Q: The target is a PaaI family thioesterase from Cupriavidus.

Target sequence: MSESADWQQRISIVLALPLNVYIGLAWEGSKGGVARTGFVVKQEHLALGSLHAAMLYAAMEATCLFALLPAMGKEDHAVTHDFHASVMRAIGLGETCEIEARVVKHGRSLAFVDAGATAAGNLVATARVTKSIV

Starting minibinder: GIEAVLQRLLDLGKFEEVSVEVKIVESADGRTSEAIVILRLRRKDSPDDDFPGTRIAVETFTYPAGADNVEEEILEAVRRVADRVIAAFR

Backbone model:
Amino acid sequence: MSESADWQQRISIVLALPLNVYIGLAWEGSKGGVARTGFVVKQEHLALGSLHAAMLYAAMEATCLFALLPAMGKEDHAVTHDFHASVMRAIGLGETCEIEARVVKHGRSLAFVDAGATAAGNLVATARVTKSIV
Amino acid sequence: GIEAVLQRLLDLGKFEEVSVEVKIVESADGRTSEAIVILRLRRKDSPDDDFPGTRIAVETFTYPAGADNVEEEILEAVRRVADRVIAAFR
């Protein structure tokens, strides 16, 4: 419907942000408070021979927004209030990082979203993101 | 060109529809332009709209306003974003 078309355009706008282009982030669907994205680890993403953790922070944060967008009003914006993440496993050059985010609670002024990242089927990172709805 | 890149994506056998949109945005001072290449893919195995089979990947680049050979850079950006999609299905 018209609101679904609007939020998919907002997905493309967010993907076009320089940080997300640098990551090479691709959106792979949103439904029912769940969103999926992915990217492939490139040479410029590395720190000390493995994926720089900030690439995962940025990718997980963006994916949390993509989980919220289908249910947000078209005039609403979600601004990150809190971000907590743990990275548990190193990821190497050429590996595909897959990210899934799930809305835990979509309140009137705050939304709570969990994210997880995997590579080759192994959990590599988790995050909790709190968004202010403005 | 672009048509050949889109055919490579279709040849993977996983997508029923593939398209490219290119948006050009000028900087506020008019000195640079940004090309935003948006690749949209619709998966064959998405039976309904409940979990959309549509995927979006984006590539961008900047260039001086008025540059003459932007078509070649656009094609290369289309190749880069398509290659990222192909790599994710390996």

A: All structures and binding outcomes here are computed by a model, and none is measured.

Q: What does R40L/V58I do to the binder?

A: It is predicted to bind far worse, so the starting sequence remains the working design. Binder Val58, on the third strand, packs against Leu15 and Ala16 in a target helix, while Arg40, on the second, only grazes target Ser12. Isoleucine might crowd that helix, but the candidate has no reliable pose, and either swap could be responsible.

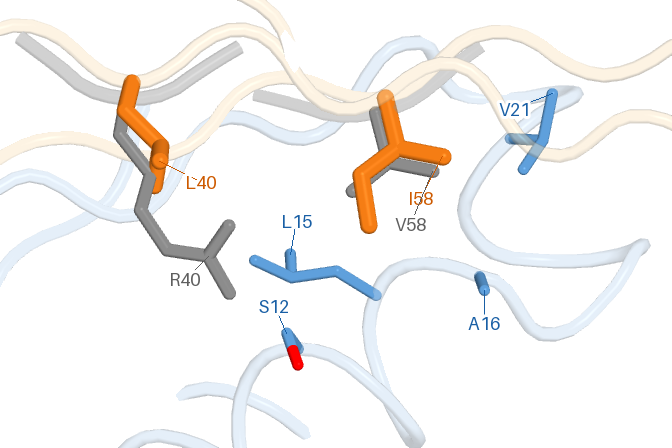
R40L/V58I near target Ser12, Leu15, Ala16 and Val21, with old side chains gray, new ones orange and target residues blue. Throughout, dashed lines are the polar contacts of just the one model drawn; the text goes by what most predictions agree on, which may be fewer bonds.

Q: What about K23P/R40Q?

A: Predicted binding is worse, and the pair is dropped. Binder Lys23 and Arg40 only brush target Gln9 and Ser12, respectively, and the model cannot place the candidate with confidence. Proline lacks a backbone NH and may disturb the first strand, where position 23 sits.

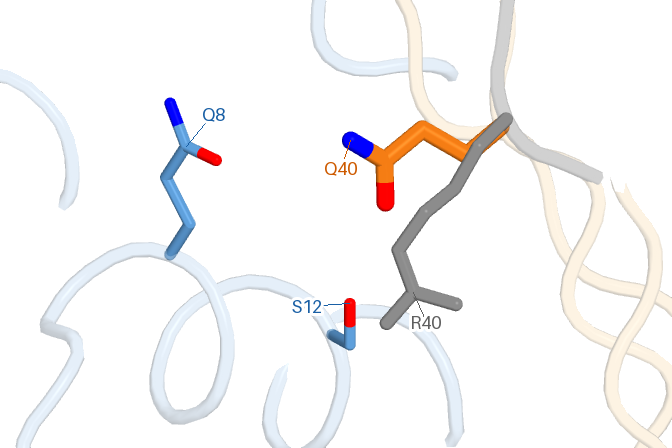
R40Q with target Gln8 and Ser12.

Q: How does R55Q/I56V fare?

A: This candidate is expected to bind much worse and is set aside. On the third strand, binder Arg55 lies against target Glu28, while Ile56 packs on target Leu15 and Trp27 and hydrogen-bonds to Trp27, backbone to backbone. Glutamine gives up a complementary charge and valine offers less nonpolar surface. Either might matter, but no dependable pose emerges.

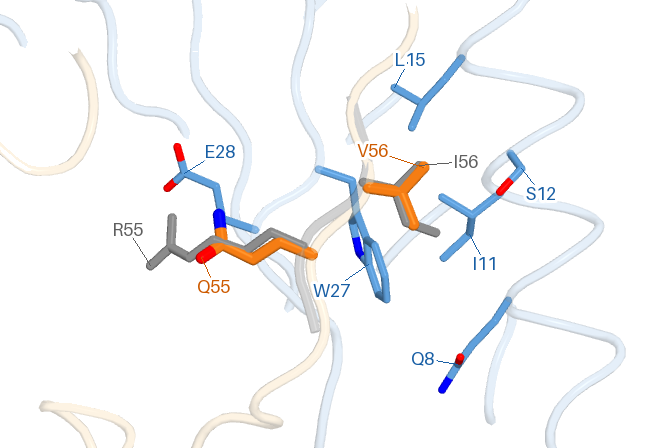
R55Q/I56V with target Ser12, Leu15, Trp27 and Glu28.

Q: And R40K/E59V?

A: The model has it binding far worse, leaving the working design unchanged. Binder Arg40 skims target Ser12, and Glu59, on the third strand, skims target Val21. The new pose is uncertain, and such marginal contacts do not explain so large a loss.

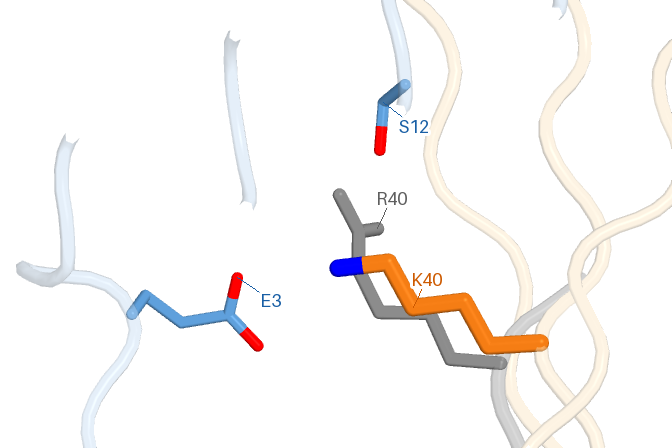
R40K with target Glu3 and Ser12.

Q: What happens with K23L/T54V?

A: It is predicted to bind better and becomes the working design. On the third strand, binder Thr54 hardly reaches target Trp27, whereas Val54 packs against it. Replacing a hydroxyl with a methyl plausibly suits that aromatic ring. Binder Leu23 keeps a light touch on target Gln9 and adds one on Ile13.

Elsewhere, binder Ile36 settles on target Ala16, and in a binder loop Asp48 gains a salt bridge to target Arg36 and Asp50 a backbone hydrogen bond to target Lys31. Neither swap can take the credit alone.

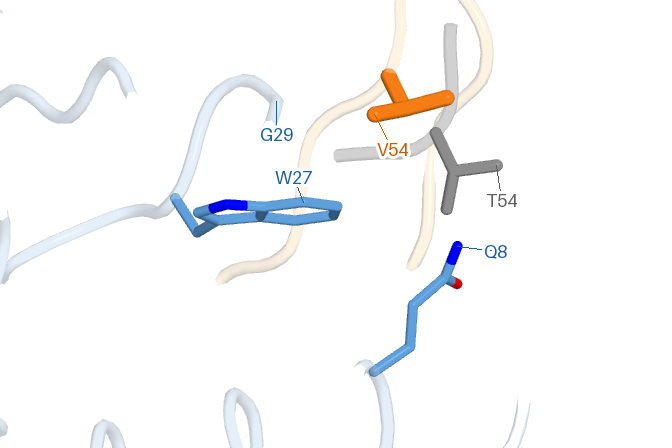
T54V with target Gln8, Trp27 and Gly29.

Q: What comes of F51Y/R84P?

A: Binding is predicted to be far worse, so neither swap stays. Binder Phe51 reaches from its loop across target Gly29, Ser30, Lys31, Val34, Ala35 and Arg36, and Arg84, in the second helix, rests on target Gly24. Tyrosine's hydroxyl may fit that patch poorly, or proline may disrupt the helix. Without a trustworthy pose, both remain conjecture.

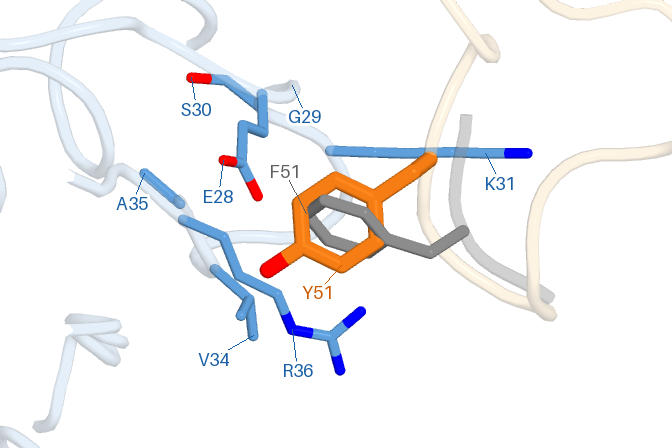
F51Y with target Gly29, Ser30, Lys31, Val34, Ala35 and Arg36.

Q: How about R84E/A88E?

A: The prediction is much worse binding, and the candidate is discarded. In the second helix, binder Arg84 packs on target Gly24, and Ala88 just reaches target Val40 and Thr96. The glutamates make this face markedly more negative and could also crowd it, but the model finds no convincing placement to test either idea.

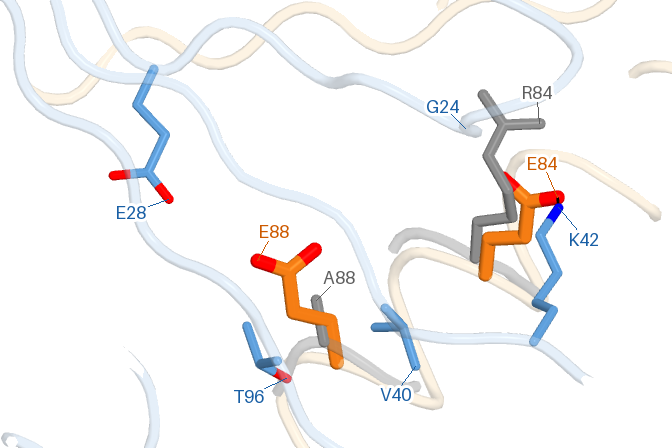
R84E/A88E with target Gly24, Val40, Lys42 and Thr96.

Q: What does P52Y/R84K give?

A: It is expected to bind far worse and is not kept. Binder Pro52, in the loop, packs on target Lys31, whereas Tyr52 packs on and hydrogen-bonds to target Arg36. Binder Lys84 still rests on target Gly24, and binder Arg40 gains a hydrogen bond to target Gln8. However, the binder loses Asp48's salt bridge, Asp50's backbone bond and Phe51's contact with target Ala35. Proline may hold the loop in a shape that supports them.

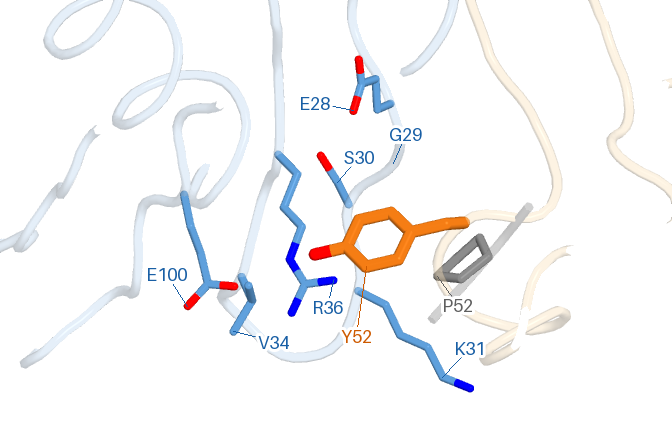
P52Y with target Lys31, Val34 and Arg36.

Q: And R55L/A87L?

A: Predicted binding is better, making this the working design. In the second helix, binder Ala87 scarcely meets target Val40, while the longer Leu87 packs on it, a natural nonpolar pairing. Binder Leu55 still lies against target Glu28 but gives up the salt bridge Arg55 makes there, and binder Phe51 slips off target Ala35. The new packing may outweigh those losses, though the swaps are not separated.

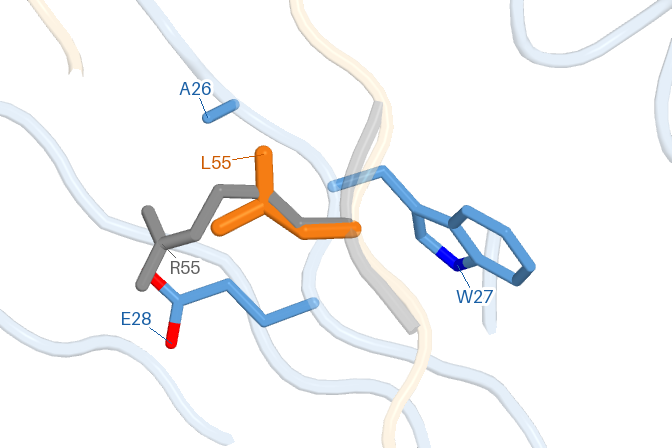
R55L with target Ala26, Trp27 and Glu28.

Q: What is the effect of I56R/Y63A?

A: The model predicts far worse binding, so the working design stands. Binder Arg56 retains Ile56's packing and backbone bond with target Trp27, but trades target Leu15 for packing on Gln8 and hydrogen bonds to Gln8 and Ser12. Binder Phe51 regains target Ala35. Position 63, on the third strand, has no lasting target contact either way, though removing its ring could weaken the binder's fold.

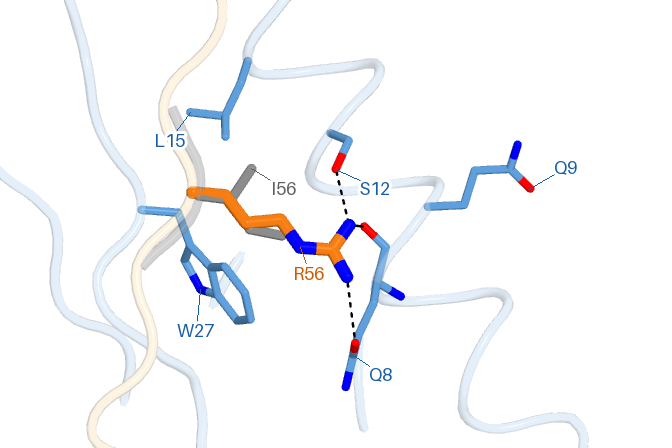
I56R with target Gln8, Ser12, Leu15 and Trp27.

Q: How does L23P/R43Q turn out?

A: It is predicted to bind much worse and is dropped. The binder loses Leu23's faint contacts with target Gln9 and Ile13, and Arg43's with target Glu28. Binder Val54 gains a backbone bond to target Gly29, but binder Ile36 leaves target Ala16. Both candidates containing Pro23 fare worse, consistent with a disturbed strand, although each includes another swap.

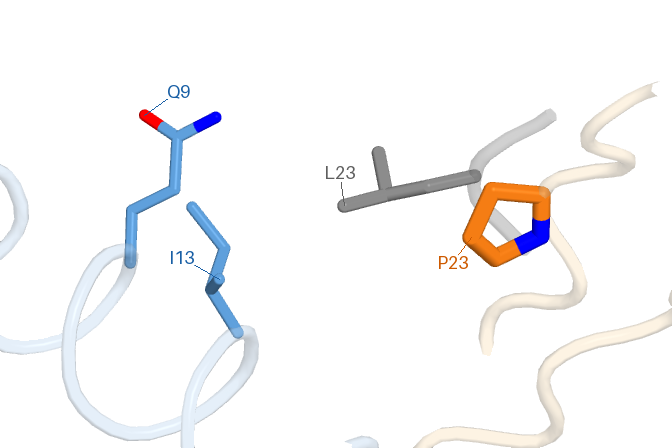
L23P with target Gln9 and Ile13.

Q: What about E34T/I56R?

A: Predicted binding is about the same, and the swaps are not adopted. On the second strand, binder Thr34 loses Glu34's slight touch on target Ala16. Binder Arg56 again keeps target Trp27 and exchanges Leu15 for hydrogen bonds to Gln8 and Ser12. Arginine can therefore be tolerated here, suggesting that Y63A contributes to the earlier loss, unless E34T compensates.

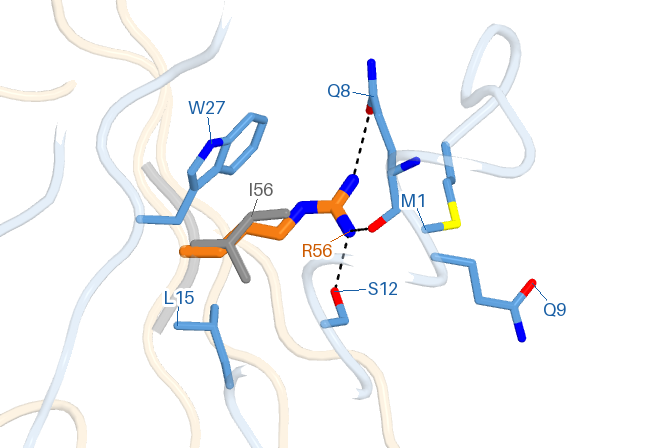
I56R with target Gln8, Gln9, Ser12, Leu15 and Trp27.

Q: And R42E/I56R?

A: This pairing is expected to bind worse and is left behind. Binder position 42, on the second strand, stays clear of the target with either charge. Binder Arg56 again hydrogen-bonds to target Gln8 and Ser12 and leaves Leu15. Binder Phe51 picks up target Ala35, but binder Val54 stops packing on target Trp27, which may contribute. Arg56's varied outcomes suggest its partner swaps matter.

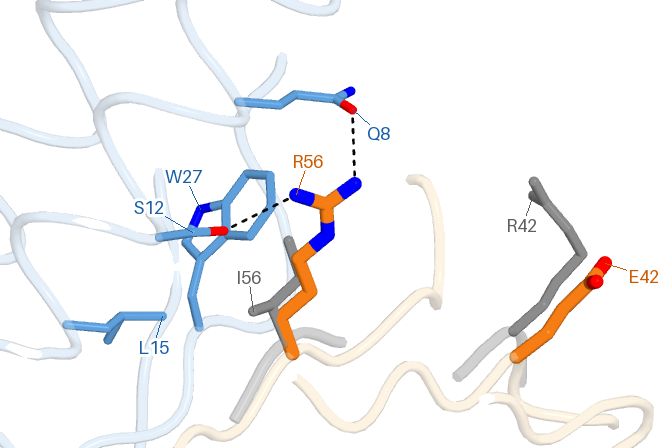
R42E/I56R with target Gln8, Ser12, Leu15 and Trp27.

Q: What does I36R/E59A do?

A: Binding comes out worse in the prediction, so the working design holds. On the second strand, binder Arg36 packs on target Ala16 as Ile36 does. Binder Ala59 loses Glu59's glancing contact with target Val21, and binder Phe51 regains target Ala35. These changes explain little, though a charged side chain may suit the nonpolar alanine less well.

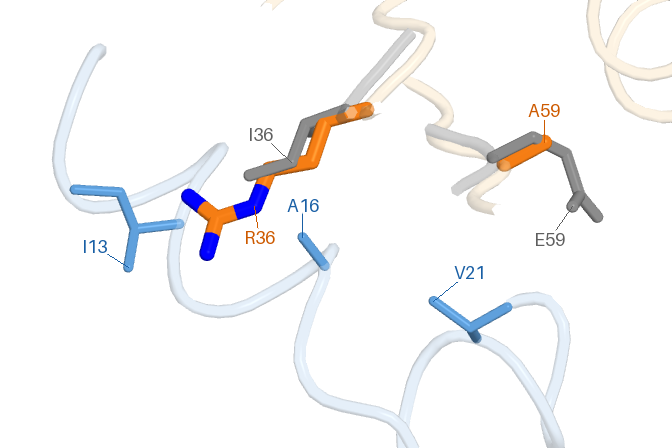
I36R/E59A with target Ile13, Ala16 and Val21.

Q: How does R40K/A57F compare?

A: It is predicted to bind about equally well and is not carried forward. On the third strand, binder Phe57 packs on target Ala26, which Ala57 only brushes. Binder Lys40 grazes target Gln8 instead of Ser12. Binder Arg84 and Arg90 gain hydrogen bonds to the backbones of target Gly24 and Gly94, respectively. Added contacts evidently need not improve a design.

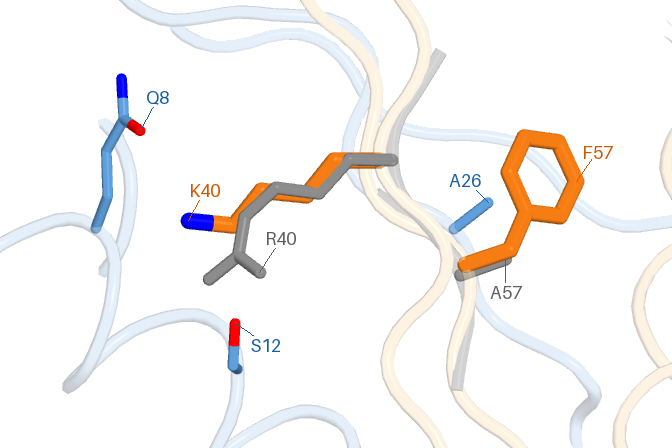
R40K/A57F with target Gln8, Ser12 and Ala26.

Q: What happens with L55R/A57D?

A: The candidate is predicted to bind better and takes over as the working design. Where binder Leu55 simply packs on target Glu28, the restored Arg55 forms a salt bridge with it and packs on target Ala26. Binder Asp57, like alanine, hardly touches Ala26, and binder Phe51 recovers target Ala35. The charge pairing is a plausible reason, and hints that Leu87 drives the earlier gain, but Asp57's share is unknown.

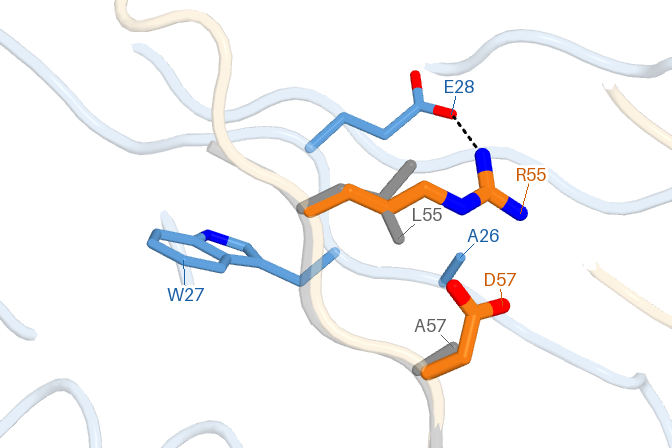
L55R/A57D with target Ala26, Trp27 and Glu28.

Q: And R42L/F51R?

A: The model expects worse binding, and the pair is rejected. Binder Arg51 keeps none of Phe51's broad packing, and binder Asp50 and Pro52 lose their hold on target Lys31. Binder position 42 remains away from the target. Binder Arg43 gains a salt bridge to target Glu28, and binder Arg55 packs there too, apparently without compensating. Arginine may be repelled by target Lys31 and Arg36.

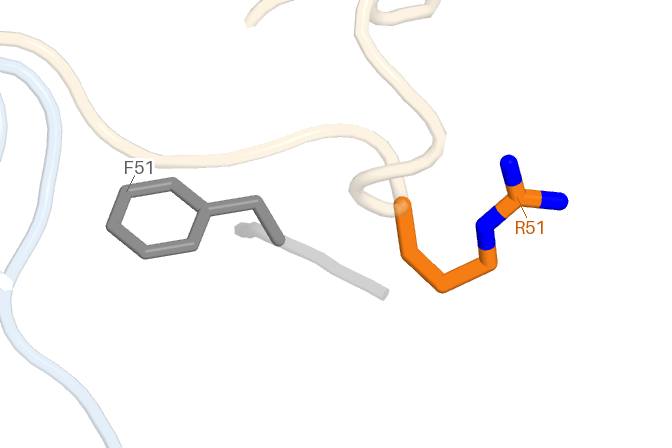
F51R, with the old binder laid onto the new pose and no target residue close enough to be drawn.

Q: Which design comes out best overall?

A: The one carrying K23L/T54V/A57D/A87L, with Arg55 back as it starts. It is predicted to bind far better than the starting design, and its modelled interface is confident.

Final sequence: GIEAVLQRLLDLGKFEEVSVEVLIVESADGRTSEAIVILRLRRKDSPDDDFPGVRIDVETFTYPAGADNVEEEILEAVRRVADRVILAFR

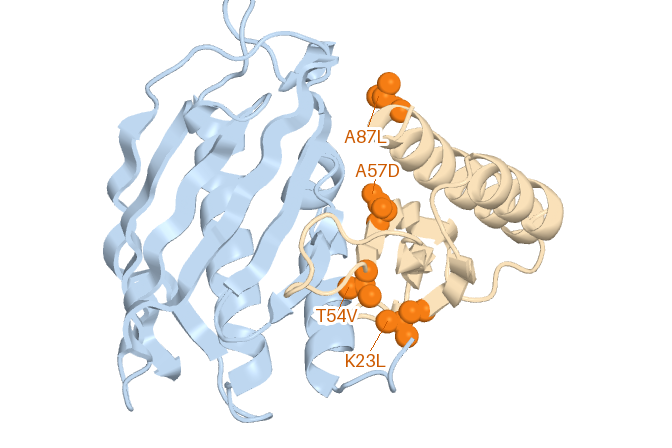
The final complex, with the target pale blue, the binder pale orange and side chains that differ from the start as orange spheres.

Q: What does this target want from a binder?

A: The predictions favor a largely nonpolar strand surface. Binder Val54 and Ile56 cover target Trp27, with Ile56 also bonding to its backbone. Binder Ile36, Ile38, Ile56, Val58 and Thr60 meet the target helix around Ser12, Leu15 and Ala16. Beside them, a positive side chain at binder position 55 complements target Glu28.

In the binder's loop, they favor phenylalanine at 51, proline at 52, an acid at 48 facing target Arg36, and Asp50's backbone bond to target Lys31. In its second helix, they favor leucine at 87 against target Val40 and keeping Arg84 on target Gly24, despite the like charge of nearby target Lys42.

Because every candidate pairs its swaps, the cautions are tentative. The predictions lean against proline in the binder's strands or helix, replacing Phe51 or Pro52, putting glutamates at 84 and 88, and giving up established packing for extra hydrogen bonds.